# Design review: a minibinder against a bacterial Rrf2 family regulator

The target is a bacterial Rrf2 family transcriptional regulator.

Target sequence: MVLSGGIVLYSLTTKYAVIALVELASREGPVPVKEIAQARDIPPYFLAKLIPPLVRAGILTSTRGKNGGVEFARDPSDVSLADLVRVIEGDDYFRECVFELDRCDGDPSCPLHDVWDPLRDQITQFLEETKIKYVADKLAAAKEEC

Starting binder sequence: GMSIKEKLERLRILAEKAIESKSKEDAEEFVDEFLDLLRIFDNLEDEEDEDLALKIFDNVEDNVDMEAVYNQ

The predicted pose of the binder on its target:
């Protein structure tokens, strides 16, 4: 896990997954992958990397043909940010030491756990409770004020 | 157009080119071809072709720092 400029520690792939699914939530029916990339200026590499695991996890589905593309396999109101992080970063994402520190006795637990555990719990709760549909609705409301 | 086997062969060639050059242009061409194939793989009946495409993608990632290349 690598510290980044946000509240939650993400790879670029996870960041782009959130952006892509938020864009997809504002659309009806399958969306061609390159259209998602163009709409949000997502480098195509990140879509290539994120789509297969999201399809395998049952979050997205892919349809072929000239009207094909990707679409949600589950209602975006039921897809949390934590679901994306878990698929992209792995199951142990929320349990790792944020600074990759190990204790001297070979115990893999974080030596800063007294300080970090409460913060991690709040971050985890935020990720679990925040659904893609909610983020998409908030973004749409914010754009109407411009 | 091209058959699935022909598209997979093209993907393999583009992967080799990207691995050799490590250039943004070659990486982009490879990724575009992979995304094109991905549009049809979830609806294919031949799991071996999908597995091959995914292995080719993984091999490029093993040999090319794709994030760094795309940020050039």
């Amino acid at each position: 896990m690598v510290l980044s400029g946000g509240i939650v520690l993400y790879s670029l792939t996870t960041k782009y997954a959130v952006i892509a699914l938020v864009e997809l939530a504002s659309r009806e029916g399958p969306v061609p992958v390159k259209e998602i990339a163009q709409a949000r200026d997502i480098p195509p590499y990140f879509l290539a990397k994120l789509i297969p695991p999201l399809v395998r996890a049952g979050i997205l589905t892919s349809t072929r043909g000239k009207n094909g593309g990707v679409e949600f396999a589950r209602d975006p109101s039921d897809v949390s940010l934590a679901d994306l992080v878990r698929v992209i970063e792995g199951d142990d994402y929320f349990r790792e030491c944020v600074f990759e520190l190990d204790r001297c006795d070979g115990d893999p637990s974080c030596p800063l756990h007294d300080v970090w555990d409460p913060l991690r719990d709040q971050i985890t709760q935020f990720l679990e409770e925040t659904k893609i549909k909610y983020v998409a609705d908030k973004l749409a409301a914010a754009k109407e004020e411009c | 157009g091209m058959s699935i086997k022909e598209k997979l062969e093209r993907l393999r060639i583009l992967a080799e080119k990207a691995i050799e050059s490590k250039s943004k242009e070659d990486a982009e061409e490879f990724v575009d071809e992979f995304l094109d194939l991905l549009r049809i793989f979830d609806n294919l009946e031949d799991e071996e072709d999908e597995d091959l495409a995914l292995k080719i993608f993984d091999n490029v990632e093993d040999n090319v720092d794709m994030e760094a290349v795309y940020n050039q």

All structures here are computed, and every effect on binding is a prediction drawn from them, not a measurement.

## The end of binder helix 2

The first design makes the substitution R39N in binder helix 2, where Arg39 only grazes the target from Ser62 to Gly65. Predicted affinity after R39N stands above that of the starting binder, and this becomes the working design. Asn39 hydrogen-bonds to the backbone of target Val33. Binder Phe34 and Leu35 also gain packing against target Pro52 and Leu47, respectively, and the backbone of binder Phe41 bonds to target Ser62. The shorter side chain probably anchors the helix and lets it sit closer.

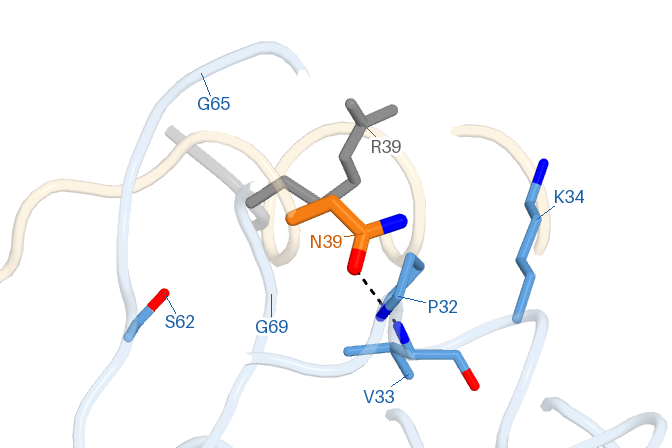
R39N, with the old side chain gray, the new one orange, and target residues including Val33, Ser62 and Gly69 blue. Throughout, dashed lines are the polar contacts of just the one model drawn; the text goes by what most predictions agree on, which may be fewer bonds.

Next door, I40E replaces an isoleucine that rests against target Arg64. Against the target, I40E is predicted to make for an essentially unchanged binder, and Ile40 stays. Glu40 hardly reaches Arg64 and forms no salt bridge, so a nearby opposite charge seems insufficient by itself.

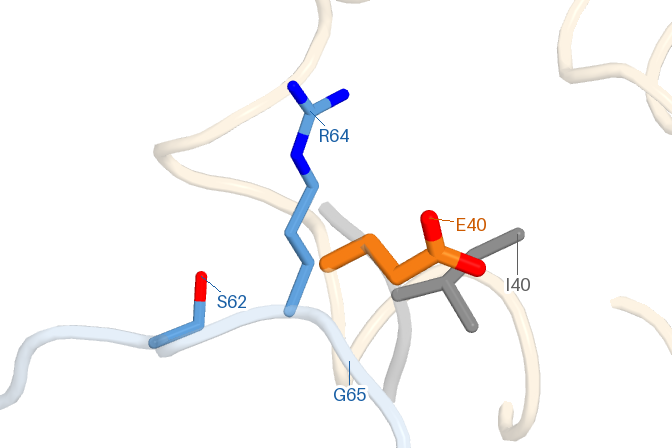
I40E beside target Ser62, Arg64 and Gly65.

## The contact faces of binder helices 2 and 3

F57E changes a helix 3 residue whose ring lies against target Tyr45, Ala48 and Lys49. The F57E mutant is expected to bind far less avidly than the working design and is dropped. Its placement on the target is too uncertain to describe new contacts. The likely cost is putting a carboxylate, which prefers water, where a ring covers largely nonpolar surface.

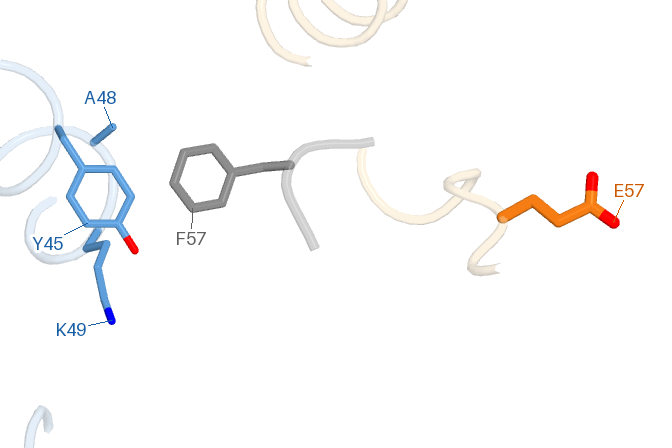
F57E laid onto the earlier design's pose, with target Tyr45, Ala48 and Lys49.

Also in helix 3, E50F replaces a glutamate with no lasting target contact. With E50F, the binder is predicted to grip the target better, and the substitution joins the working design. Phe50 lies against target Pro52, Val55 and Arg56, while binder Asn43 gains a hydrogen bond to target Thr61. The ring plausibly extends the hydrophobic interface along the target helix.

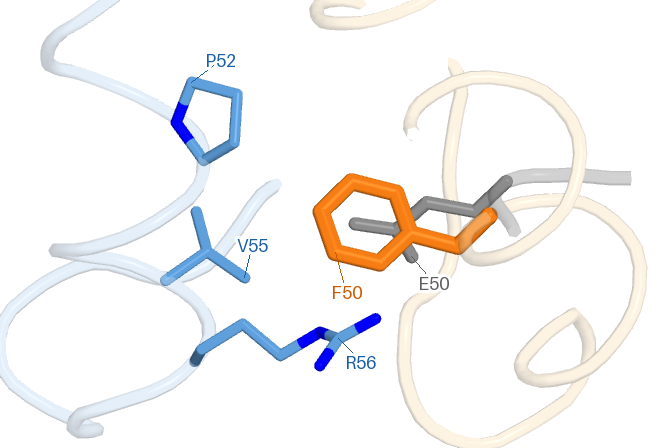
E50F with target Pro52, Val55 and Arg56.

N39R restores the starting residue in helix 2. Asn39 at this point touches target Pro32, Val33 and Gly69, bonding to the Val33 backbone and, through its own backbone, to that of Gly69. Modelled affinity after N39R falls below that of the working design, so Asn39 stays. Arg39 bonds to the backbone of target Gly65 instead, and binder Leu35 loses target Leu47. Arginine appears too long for the niche beside Val33.

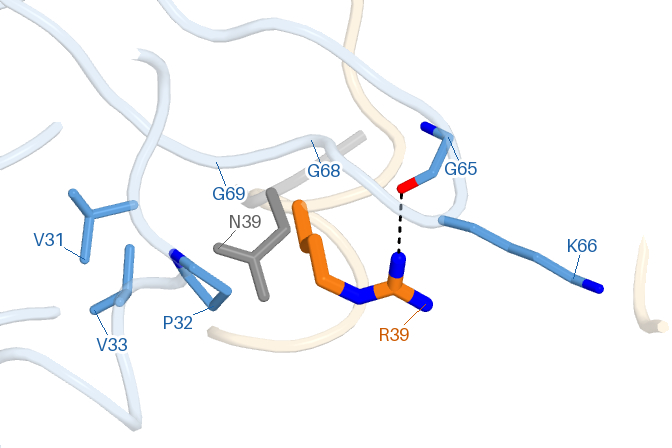
N39R among target residues including Pro32, Val33, Gly65 and Gly69.

F34R alters a helix 2 ring that covers target Ala48 and Pro52. In the prediction, F34R makes for a far worse binder and is set aside. Arg34 keeps only Ala48. Binder Asn39 loses target Pro32 and its bond to Gly69, and binder Phe50 loses target Arg56, although binder Tyr70 gains target Pro44. Alanine and proline side chains offer a charge no partner, which probably explains the preference for a ring.

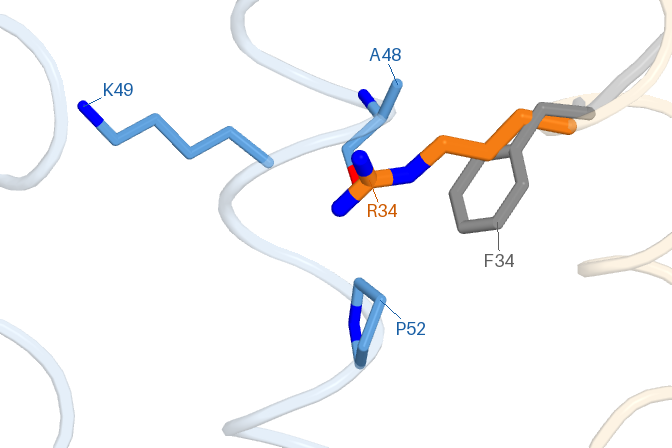
F34R with target Ala48, Lys49 and Pro52.

D49E lengthens a helix 3 acid that has no consistent contact with the target. The D49E mutant is expected to bind much as the working design does, and is not adopted. Glu49 also finds no steady partner. Binder Phe41 and Asn43 gain bonds to the backbone of target Arg64 and Ser62, respectively, while binder Asn39 loses its bond to target Gly69, with no evident net effect.

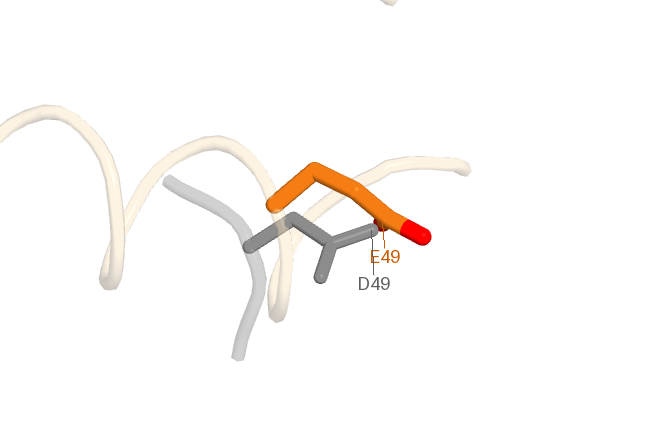
D49E, with no target residue close enough to be drawn.

## Around target Tyr45, Pro52 and Ser62

E61D shortens a helix 3 glutamate that leans on target Tyr45 and hydrogen-bonds to it. With E61D, the modelled grip is about the same, and the working design is unchanged. Asp61 keeps those contacts and adds a salt bridge to target Lys49, while binder Val31 loses target Tyr45. The changes may cancel, or the salt bridge may be worth little in competition with water.

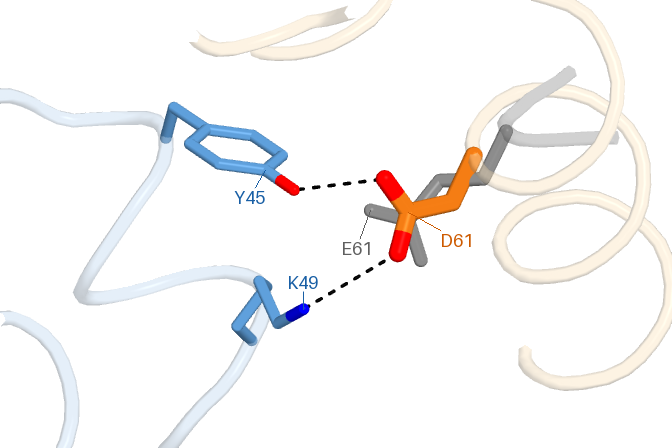
E61D beside target Tyr45 and Lys49.

N43I lies in the loop after binder helix 2, where Asn43 touches target Val55 and hydrogen-bonds to Thr61. Computed affinity after N43I stands roughly level with that of the working design, which keeps Asn43. Ile43 retains the Val55 contact without the hydrogen bond. That bond is perhaps dispensable, or nonpolar contact compensates for it.

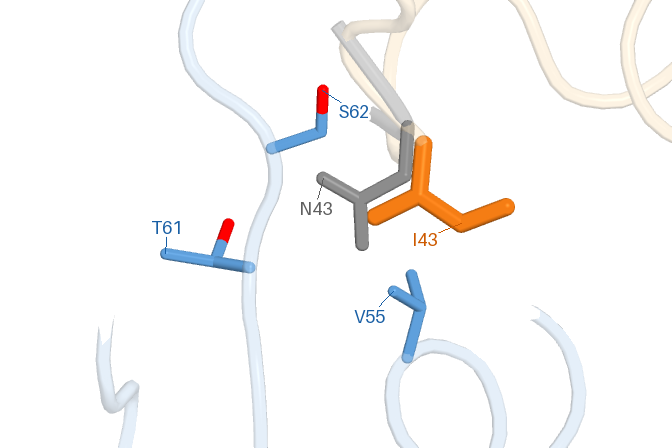
N43I with target Val55, Thr61 and Ser62.

In helix 2, L38M replaces a leucine seated against target Ile51 and Pro52. L38M makes for a worse binder in the prediction, so Leu38 remains. Met38 touches Pro52 but not Ile51, and the bonds from binder Asn39 to target Gly69 and binder Asn43 to target Thr61 disappear. Both side chains are hydrophobic, which suggests that leucine's branched shape matters.

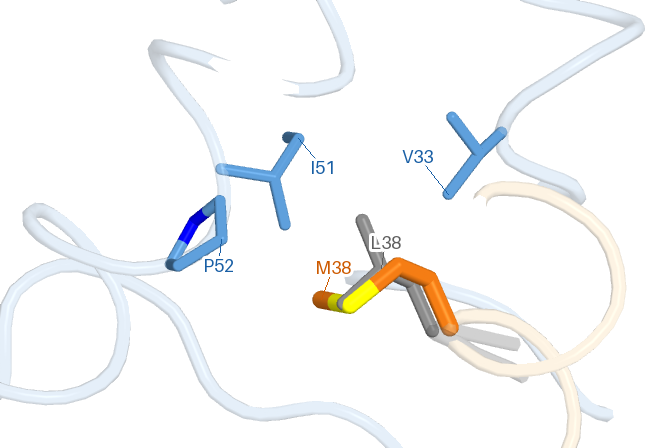
L38M with target Val33, Ile51 and Pro52.

I40S puts a small polar residue at the end of helix 2, where Ile40 now only brushes target Thr63 and Arg64. The I40S mutant is predicted to bind about as avidly as the working design and is not carried forward. Ser40 makes marginal contact with Arg64. Binder Asn43 gains a backbone bond with target Ser62 as binder Asn39 loses its own with target Gly69. Isoleucine's bulk seems unnecessary in this design.

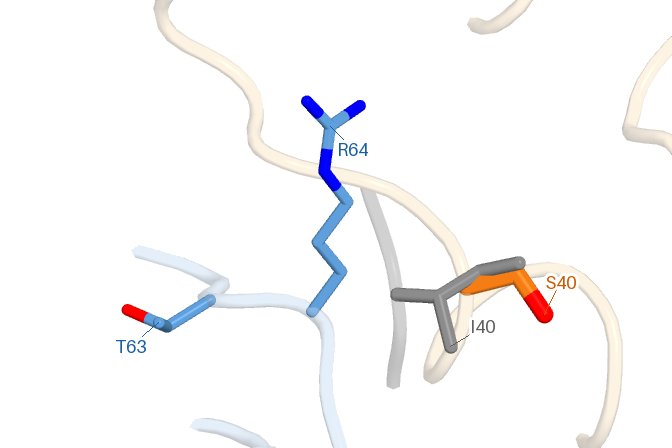
I40S near target Thr63 and Arg64.

L54P changes a helix 3 leucine that sits against target Pro52. With L54P, the binder is expected to grip the target worse, and Leu54 is retained. Pro54 still touches Pro52, so the contacts do not explain the result. Proline lacks the backbone NH needed for helical hydrogen bonding and may destabilize the helix carrying binder Phe50 and Phe57.

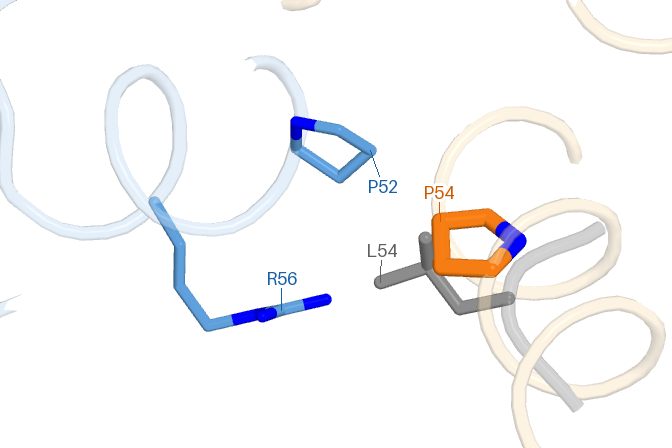
L54P with target Pro52 and Arg56.

N39S trims the helix 2 asparagine that nestles against target Pro32, Val33 and Gly69 and bonds to the backbone at Val33 and Gly69. Predicted affinity after N39S is about level with that of the working design, so Asn39 stays. Ser39 preserves the hydrogen bonds but packs only against Pro32, and binder Asn43 gains bonds to target Ser62. Serine and asparagine both bond to the Val33 backbone, whereas arginine does not, so a compact hydrogen-bonding side chain is probably what counts.

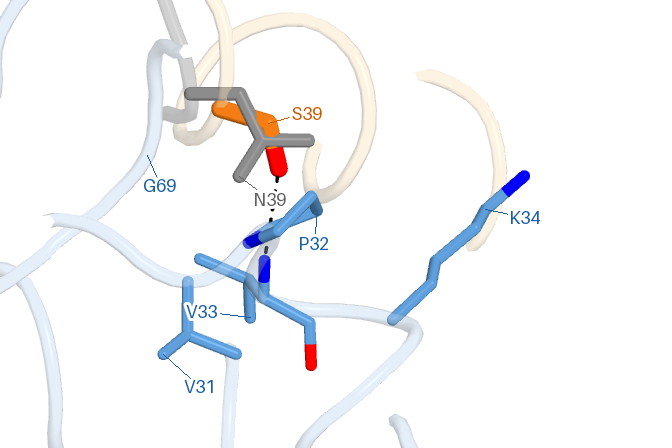
N39S among target residues including Pro32, Val33 and Gly69.

## The target helices at Lys34 and Lys49, and the Arg64 loop

E61W places a large aromatic residue in helix 3, where Glu61 contacts target Tyr45 through packing and a hydrogen bond. Against the target, E61W is predicted to make for a better binder, and it enters the working design. Trp61 gives up the hydrogen bond and lies against target Tyr45 and Lys49, while binder Phe57 loses contact with Tyr45. Given the neutral result with aspartate, covering the tyrosine ring and the lysine's hydrocarbon stem seems worth more than pairing with their polar tips.

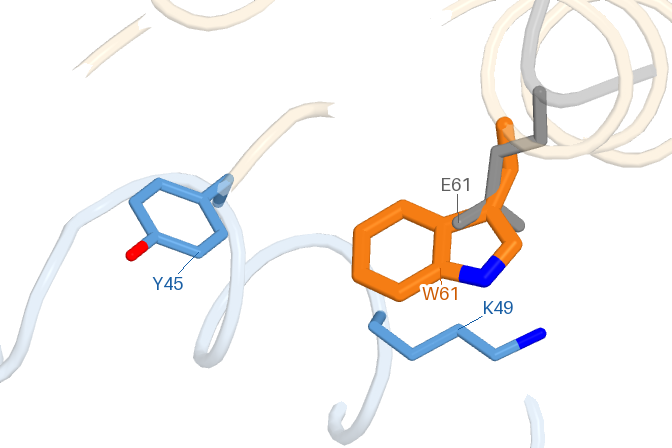
E61W beside target Tyr45 and Lys49.

L35F enlarges a helix 2 leucine surrounded by target Val33, Lys34, Pro44 and Ala48. The L35F mutant is expected to bind far less avidly than the working design and is discarded. Phe35 keeps those neighbours and adds target Leu47, and binder Tyr70 gains target Pro44. However, binder Val31 loses target Tyr45, and the salt bridge from binder Asp36 to target Lys34 breaks. The ring may overfill its site and displace the surrounding contacts, even as it touches more of the target itself.

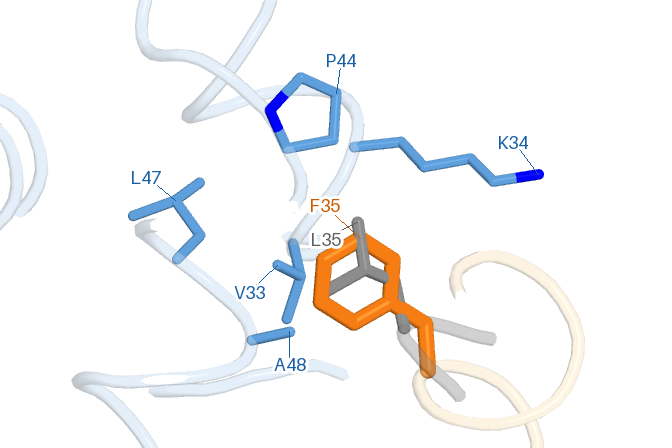
L35F among target Val33, Lys34, Pro44, Leu47 and Ala48.

F41Y adds a hydroxyl to a binder loop residue whose backbone hydrogen-bonds to target Ser62 and Thr63. With F41Y, the computed grip is worse, so Phe41 stays. Tyr41 keeps only the Ser62 bond. Binder Asp46 loses its salt bridge to target Arg64, and binder Phe50 loses target Val55. Since this position meets the target through its backbone, the hydroxyl may act indirectly by shifting the loop.

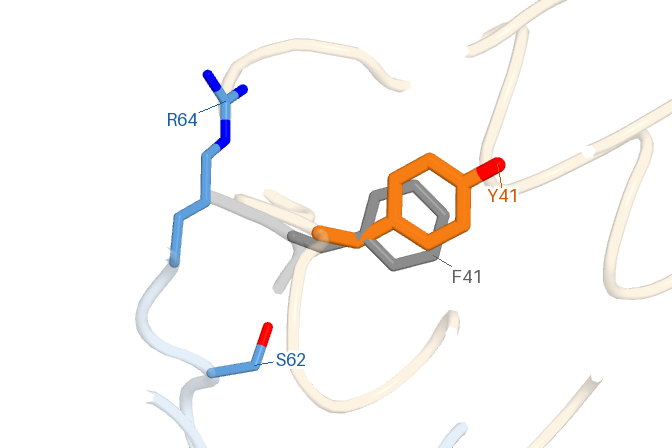
F41Y with target Ser62 and Arg64.

I40T replaces the helix 2 isoleucine that skims target Thr63 and Arg64. Predicted affinity after I40T stands below that of the working design, which keeps Ile40. Thr40 only grazes Arg64, and backbone bonds are lost between binder Asn39 and target Gly69 and between binder Phe41 and target Thr63. Polarity alone is an unlikely cause, since glutamate and serine are tolerated in earlier working designs. A local backbone shift is possible, but the contacts do not settle the reason.

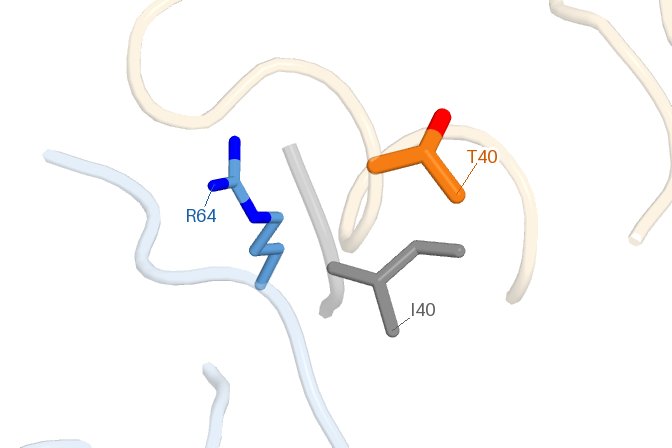
I40T near target Arg64.

## The whole interface

The best design overall carries R39N, E50F and E61W, and is predicted to bind far better than the starting binder.

Final binder sequence: GMSIKEKLERLRILAEKAIESKSKEDAEEFVDEFLDLLNIFDNLEDEEDFDLALKIFDNVWDNVDMEAVYNQ

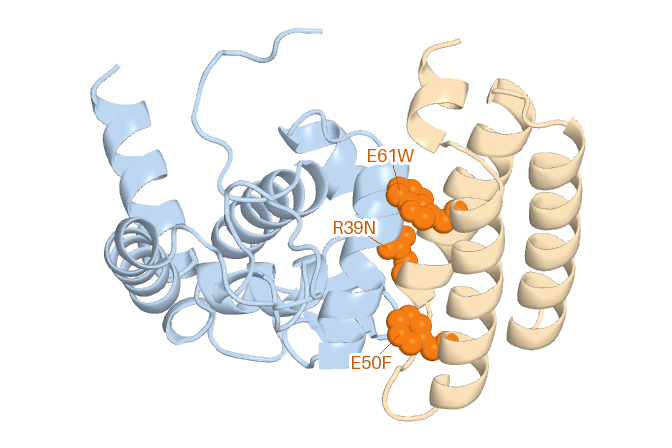
The final complex, with the target pale blue, the binder pale orange, and side chains that differ from the start as orange spheres.

The predictions favor a fitted hydrophobic face along the target helix from Pro44 to Val55. Binder Phe34, Leu35, Leu38, Leu54 and Phe57 form its middle, around target Ala48 and Pro52. Aromatic side chains extend it in both directions, with binder Phe50 at target Pro52 and Val55, and binder Trp61 at target Tyr45 and Lys49.

Beside that face, the predictions favor asparagine or serine at binder position 39 to bond to the target's Val33 backbone, and phenylalanine over tyrosine at 41. Binder Asp32 and Asp36 pair with target Lys34, binder Asp46 with target Arg64, and binder Asp51 with target Arg56, though no substitution tests these salt bridges directly. Binder positions 43 and 49 tolerate the changes tried, while 40 gives mixed results.

In the binder, the predictions argue against charge in place of the rings at 34 and 57, extra bulk at 35, methionine at 38, arginine at 39, threonine at 40, and proline within helix 3 at 54.